Mutations in a minibinder against cytokine receptor-like factor 2

The target was a fibronectin type-III domain of human cytokine receptor-like factor 2, a subunit of the receptor for thymic stromal lymphopoietin. The site spanned a patch of β-strands and the adjoining loops, and the binder was a helical protein of 89 residues.

Target sequence: KPSSPKHVRFSWHQDAVTVTCSDLSYGDLLYEVQYRSPFDTEWQSKQENTCNVTIEGLDAEKCYSFWVRVKAMEDVYGPDTYPSDWSEVTCWQR

Starting binder sequence: SKIDKKDFEKAKSIFEKALRLKKKGDEKSIKEIRELFKKEGIKAARKVFGKDFFDGHGKGKSDDEIVEILAIFPELLIKQLEKWYNKNQ

Backbone model:
């Protein structure tokens, strides 16, 4: 089970946000960001193999909540992997 | 579509009460947030945000399900309300 992401940061660029955090010392990990506005019924998700995830196409009129977790790649570590706990929720607006 | 100041103040008061209850964080307070949104909050939210906000994402959802969604992050609702009110003056 990976550690929760540390030093999570957000950088807003027009209708996109880039989420970064401290990479863990071992490889073959996925960094999943989930986000939602207050009107979304479900979290939306995007993941990358580095802790540098850019979410595009956000609505500039909406505020969003974000959180991040780490997952071990199943095709490397097998199907019985467990994700990290989520980071703290961060609320952000443009 | 302009937001009436009375509607804004009422919605803000409700969302701030929910935030105070969330900061307490005990089971009783969390249940009270849900009741607050069920009794007052969803109606107030619809008045200030409009029903079109929920139709795309709340389609086929019961009021109870929408209440659960709104109750999760009162701080986000407050930010959204203030942003929307300032834009729609």

One target loop presented Pro38, Phe39 and Thr41, another presented Ala60 through Cys63, and the strands supplied Arg36, Tyr64, Ser65 and Cys91. Aromatic residues from binder helices 2 and 3 gathered around target Phe39, while helix 5 ran from the strands toward target Glu61. All structures and binding effects here were computed rather than measured, and may be mistaken. Each step was compared with the reference, the best design up to that point, beginning with the starting sequence.

1. Versus the reference, the His57→Glu variant was predicted to bind about equally well. In helix 3, the histidine had rested against target Phe39, whereas glutamate found no lasting partner. That contact seemed dispensable, and the reference stood.

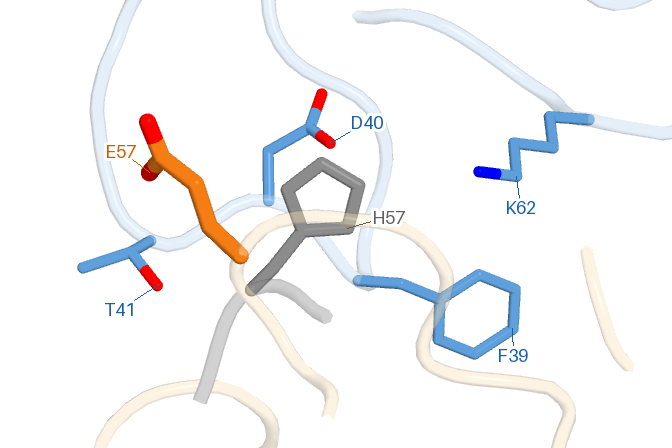
His57→Glu, with the old side chain in gray, the new one in orange, and target Phe39, Asp40, Thr41 and Lys62 in blue. Throughout, dashed lines are the polar contacts of just the one model drawn; the discussion ignores those that don't recur across predictions.

2. Carrying His57→Leu, the binder was severely impaired in predicted binding. The histidine had touched target Phe39, but the leucine variant could not be placed reliably on the target and was dropped. Since glutamate had given up the same contact harmlessly, its loss did not explain this result.

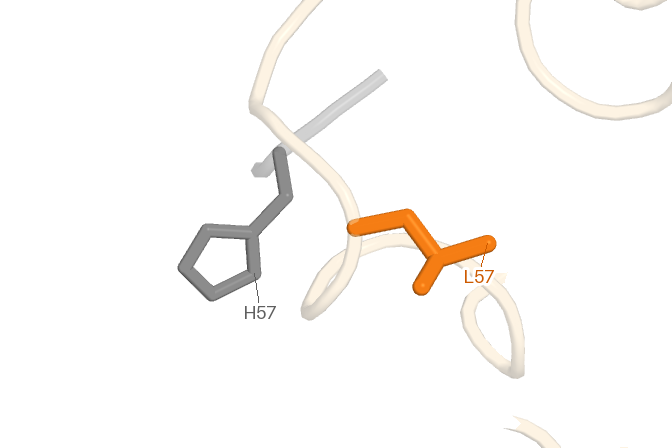
His57→Leu, with the old binder laid onto the new pose.

3. Relative to the reference, Leu76→Ser seemed to disfavor complex formation in the model. From helix 5, leucine had nestled among target Ser37, Pro38, Cys63, Tyr64, Ser65 and Cys91. Serine touched only Pro38 and hydrogen-bonded to Ser65, probably poor compensation for the lost nonpolar packing. Leucine stayed.

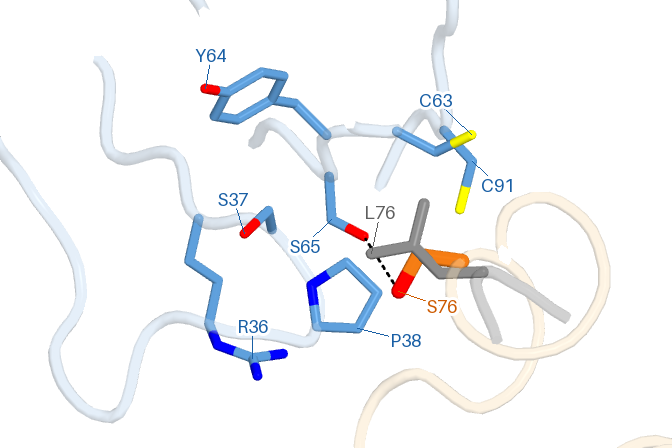
Leu76→Ser among target Ser37, Pro38, Cys63, Tyr64, Ser65 and Cys91.

4. The interaction made by the Ile69→Lys + Leu76→Met + Lys87→Arg variant kept roughly the computed strength of the reference. In helix 4, where isoleucine had simply touched target Thr41, Lys69 added a salt bridge to target Glu42 and backbone-mediated hydrogen bonds with Arg36 and Thr41. Met76 reached target Arg36 but left Cys63 and Cys91, and Arg87 in helix 5 preserved the salt bridge to target Glu61. Gains and losses may have cancelled, and the set was not kept.

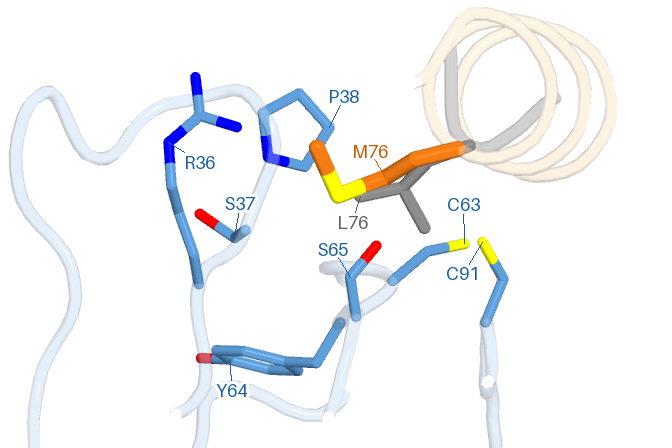
Leu76→Met with target Arg36, Pro38, Cys63, Ser65 and Cys91.

5. With Phe49→Leu + Phe54→Tyr + Lys83→Phe engineered in, the binder was expected to be a looser partner. Leu49 in helix 2 and Tyr54 in helix 3 still met target Phe39. In helix 5, Phe83 gave up lysine's hydrogen bond to the target Ala60 backbone and spread onto Cys91, Trp92 and Gln93, while binder Leu76 lost target Cys63, Tyr64 and Cys91. That loosening may have mattered, but no single mutation could be blamed, and none was retained.

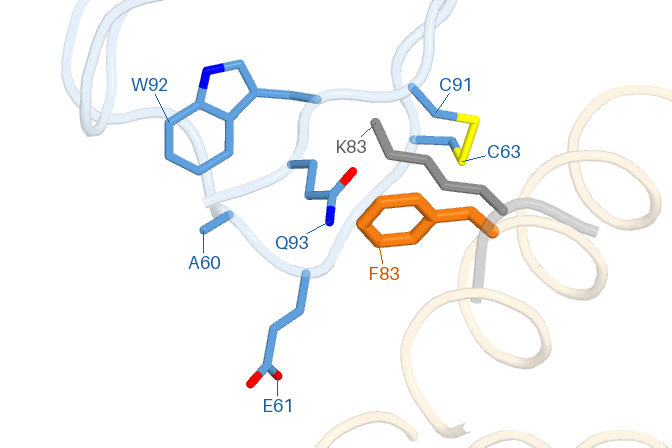
Lys83→Phe near target Ala60, Glu61, Cys63, Trp92 and Gln93, with the old binder laid onto the new pose.

6. The Phe53→Leu + Glu75→Pro + Lys79→Pro variant suffered a large loss of predicted affinity. Phe53 in helix 3 had leaned on target Phe39, and Lys79 on target Cys91, which Glu75 only grazed. No dependable complex emerged afterward. Two prolines, unable to donate backbone hydrogen bonds, plausibly distorted helix 5, though the missing ring may also have contributed. The variant was discarded.

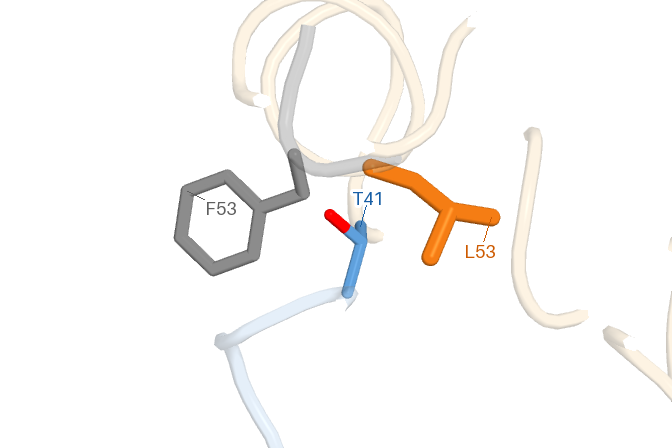
Phe53→Leu near target Thr41, with the old binder superposed on the new pose.

7. Versus the reference, the Lys61→Leu + Gln80→Ile + Lys87→Ser variant was predicted to be much the weaker binder. The binder's loop residue Lys61 had touched target Thr41, Gln80 in helix 5 had hydrogen-bonded to the backbone of target Glu61 and Cys63, and Lys87 had paired with that glutamate. The replacements could supply neither those hydrogen bonds nor the charge, and the binding mode became uncertain. The reference stood.

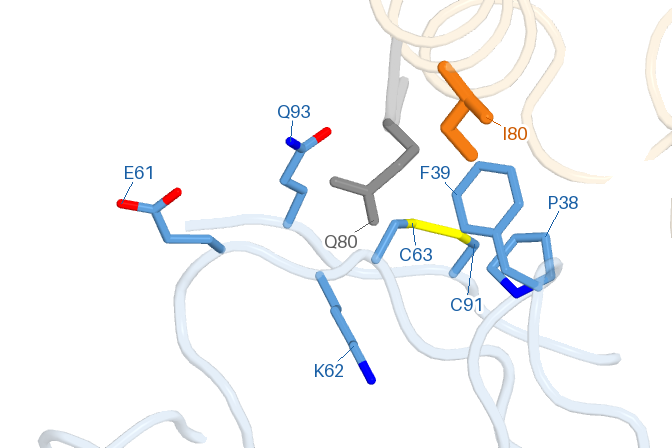
Gln80→Ile with target Pro38, Phe39, Glu61, Lys62 and Cys63.

8. Carrying Gln80→Met alone, the binder was greatly impaired in modelled binding. Glutamine had fitted against target Pro38, Phe39, Lys62 and Cys63, while the methionine variant had no well-defined position on the target. Methionine is similar in length but lacks the amide, which suggested that the bonds to the target backbone anchored helix 5. Glutamine stayed.

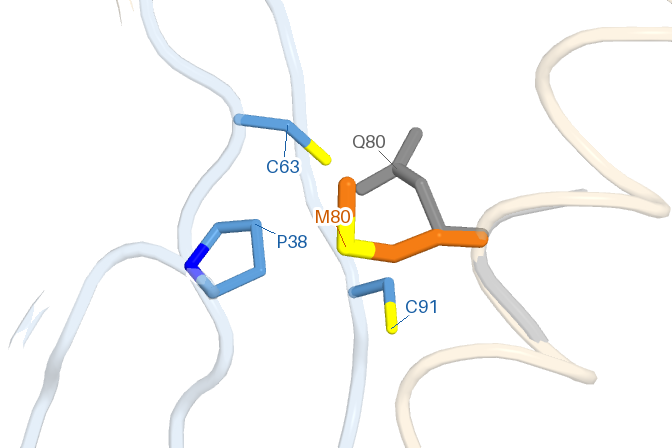
Gln80→Met near target Pro38, Cys63 and Cys91, with the old binder laid onto the new pose.

9. Relative to the reference, Lys87→Arg was computed to favor complex formation. Arginine kept the salt bridge to target Glu61, though without lysine's packing against it. Elsewhere, binder Phe53 reached target Pro38, binder Phe54 reached target Thr41, and binder Lys61 paired with target Glu42. The longer side chain may have let the binder settle differently, a benefit not evident alongside the other mutations of step 4. This variant became the reference.

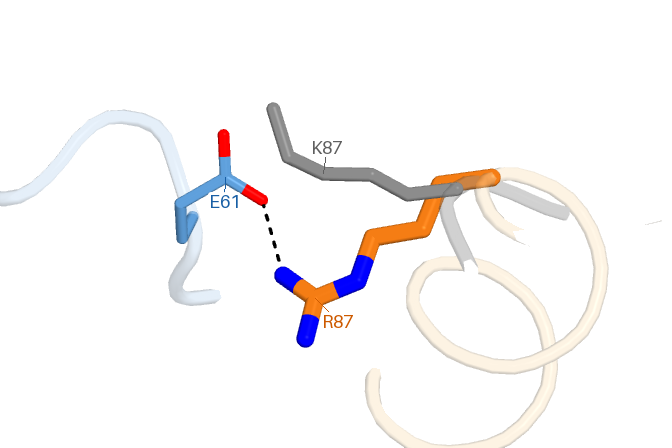
Lys87→Arg beside target Glu61.

10. The interaction made by the Gly58→Phe variant held about the same predicted strength as the reference. Glycine in helix 3 had made no stable contact, while the new ring lay against target Phe39. Binder Phe53 and His57 picked up target Lys62, and His57 returned to Phe39, but the contacts gained in step 9 disappeared. It looked like an even trade and was not adopted.

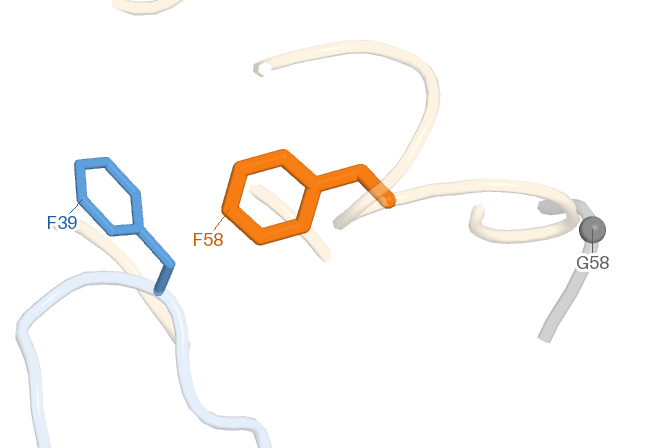
Gly58→Phe beside target Phe39, with the old binder superposed on the new pose.

11. With His57→Asn + Gly58→Phe + Lys79→Ala engineered in, the target was expected to find the binder a tighter partner. Neither position 57 nor 58 had steadily engaged the target in the reference. Now both met target Phe39, and Asn57 hydrogen-bonded to target Lys62. Ala79 gave up target Cys91 and only brushed Cys63 and Gln93, while binder Ile69 and Ile72 gained target Phe39 and Arg36, respectively. Because Phe58 alone had been neutral, the gain probably required at least one of its companions. All three were carried forward.

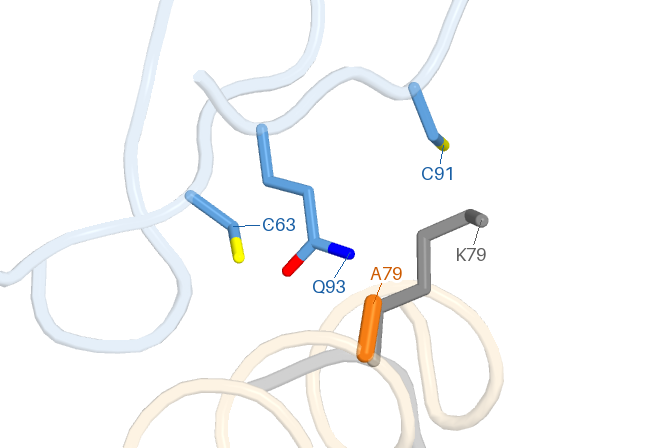
Lys79→Ala with target Cys63, Cys91 and Gln93.

12. The Leu76→Tyr + Lys83→Tyr + Trp84→Asn variant lost predicted affinity. Tyr76 left target Ser37, Pro38, Cys63 and Tyr64 for Trp43, Ser65 and Val89, perhaps being too large for leucine's niche. Further along helix 5, Tyr83 lacked lysine's hydrogen bonds to the backbone of target Ala60 and Lys62, and Asn84 scarcely reached target Glu61, where tryptophan had rested. Any of these could have contributed, and the reference stood.

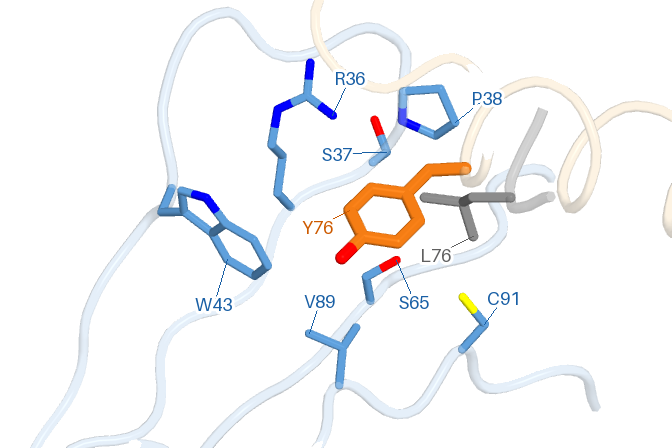
Leu76→Tyr with target Ser37, Pro38, Trp43, Ser65, Val89 and Cys91.

13. Versus the reference, the Ile42→Leu + Phe49→Leu + Lys83→His variant was modelled as the weaker binder. Position 42 in helix 2 had no persistent target contact in either form, and Leu49 only skimmed target Phe39, where phenylalanine had packed. His83 kept target Cys63 and Gln93 but lost Glu61 and the backbone hydrogen bonds. Binder Gln80 also lost target Phe39, so a thinner grip on both loops was a plausible cause. The set was rejected.

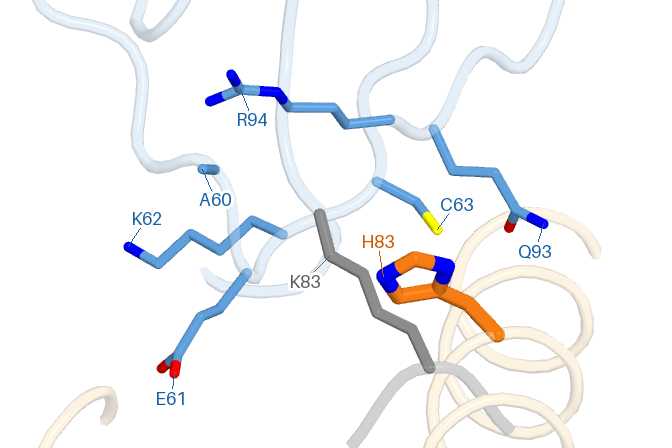
Lys83→His with target Ala60, Glu61, Lys62, Cys63 and Gln93.

14. Carrying Phe73→Asn, the binder was slightly improved in predicted binding. In the loop before helix 5, phenylalanine had lain against target Arg36 and Trp43, whereas asparagine made only glancing contact with Arg36, Ser65, Val89 and Cys91. The contacts did not explain the small gain, although a compact polar group may suit the neighborhood of an arginine. Asn73 entered the reference.

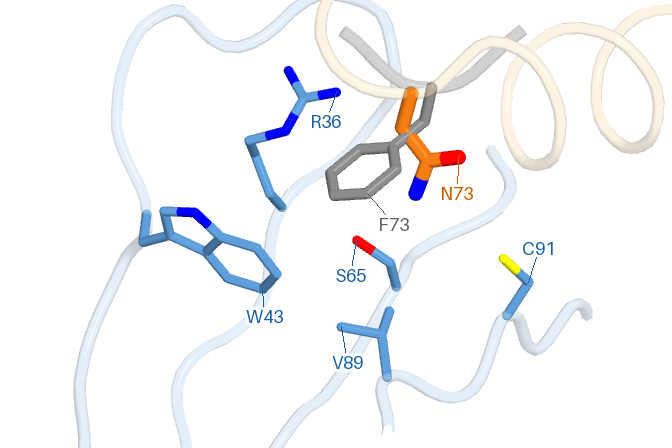
Phe73→Asn with target Arg36, Trp43, Ser65, Val89 and Cys91.

15. Relative to the reference, Ile69→Asn + Ala79→Ile + Arg87→Ile seemed to leave modelled complex formation essentially unaffected. Asn69 exchanged packing against target Phe39 and Thr41 for hydrogen bonds to Arg36, Thr41 and the Asp40 backbone. The larger Ile79 settled onto target Cys63 and Cys91, but Ile87 lost arginine's hydrogen bond to the target Ala60 backbone. These effects may have offset one another, and none of the mutations was kept.

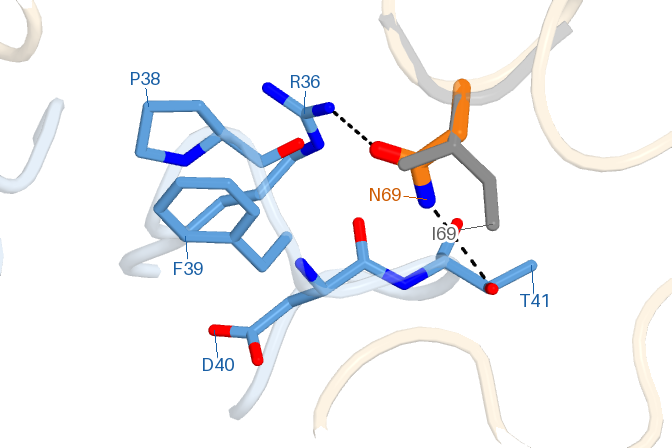
Ile69→Asn with target Arg36, Pro38, Phe39, Asp40 and Thr41.

16. The interaction made by the Ile69→Tyr variant lost computed strength against the reference. Tyr69 retained target Thr41 and bonded through its own backbone to target Arg36, but no longer touched Phe39. Binder Leu76 also lost target Cys91, and binder Lys83 lost target Gln93 and its bond to the Lys62 backbone. The bulky ring may have shifted the binder enough to disturb helix 5. Isoleucine stayed.

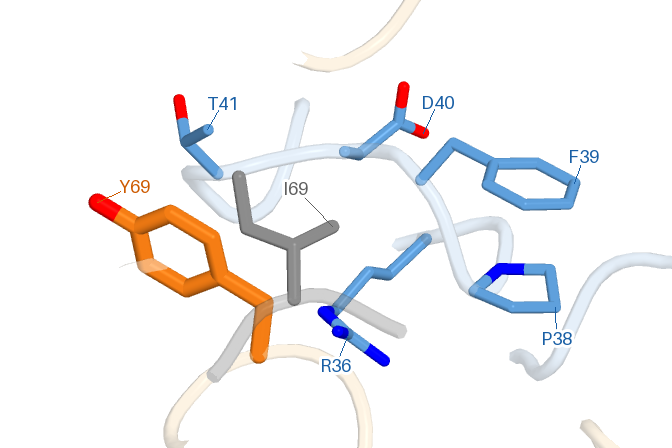
Ile69→Tyr with target Arg36, Pro38, Phe39, Asp40 and Thr41.

17. With Leu77→Thr + Lys83→Phe + Arg87→Lys engineered into helix 5, the binder was predicted to be a tighter partner. Position 77 merely grazed target Pro38 before and after. Phe83 kept lysine's packing against target Glu61, Cys63 and Gln93 without its hydrogen bonds, and Lys87 replaced arginine's bond to target Ala60 with a salt bridge to Glu61. Binder Asn73 gained a hydrogen bond to target Arg36, and binder Ala79 closed onto target Cys63. Phe83 had appeared in a losing set in step 5, and lysine had trailed arginine in step 9, so the benefit probably depended on context and could not be assigned to one mutation. All three were kept.

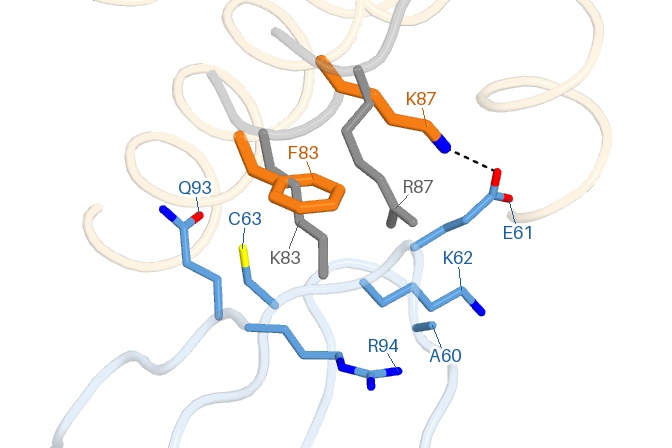
Lys83→Phe + Arg87→Lys with target Ala60, Glu61, Lys62, Cys63 and Gln93.

The step 17 variant was the best overall, with a confidently modelled interface and far better predicted binding than the start. It carried His57→Asn + Gly58→Phe + Phe73→Asn + Leu77→Thr + Lys79→Ala + Lys83→Phe, position 87 having returned to lysine.

Final binder sequence: SKIDKKDFEKAKSIFEKALRLKKKGDEKSIKEIRELFKKEGIKAARKVFGKDFFDGNFKGKSDDEIVEILAINPELTIAQLEFWYNKNQ

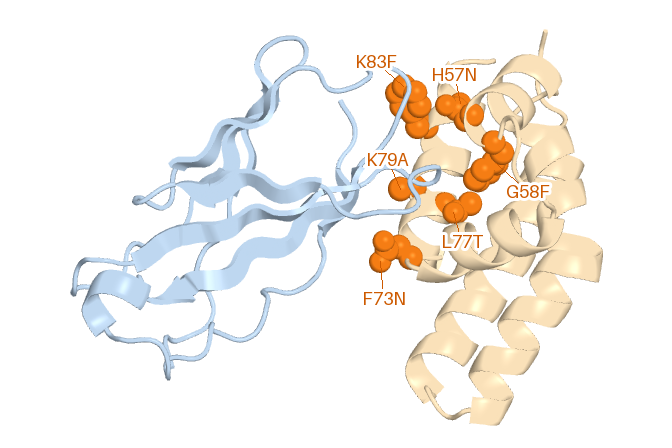
The final complex, with the target in pale blue, the binder in pale orange and the side chains that differ from the start as orange spheres.

Against this target, the predictions favored an interface built on binder helix 5, with Leu76 filling the niche between target Pro38 and the strands, and the amide of Gln80 bonding to the backbone of target Glu61 and Cys63. They also favored lysine or arginine at binder position 87 near target Glu61 and, in the final combination, Phe83 against target Cys63 and Gln93 with a small Ala79 alongside. Around target Phe39, the preferred arrangement was binder Phe53, Phe58 and Ile69, with Asn57 bonding to target Lys62 and, further off, Asn73 to target Arg36. The predictions argued against a nonpolar replacement for binder Gln80, serine at 76, leucine at 57 and tyrosine at 69. Less certainly, because they were tried only in combinations, prolines in helix 5, tyrosine at 76, leucine at 49, and histidine or tyrosine at 83 also looked best avoided.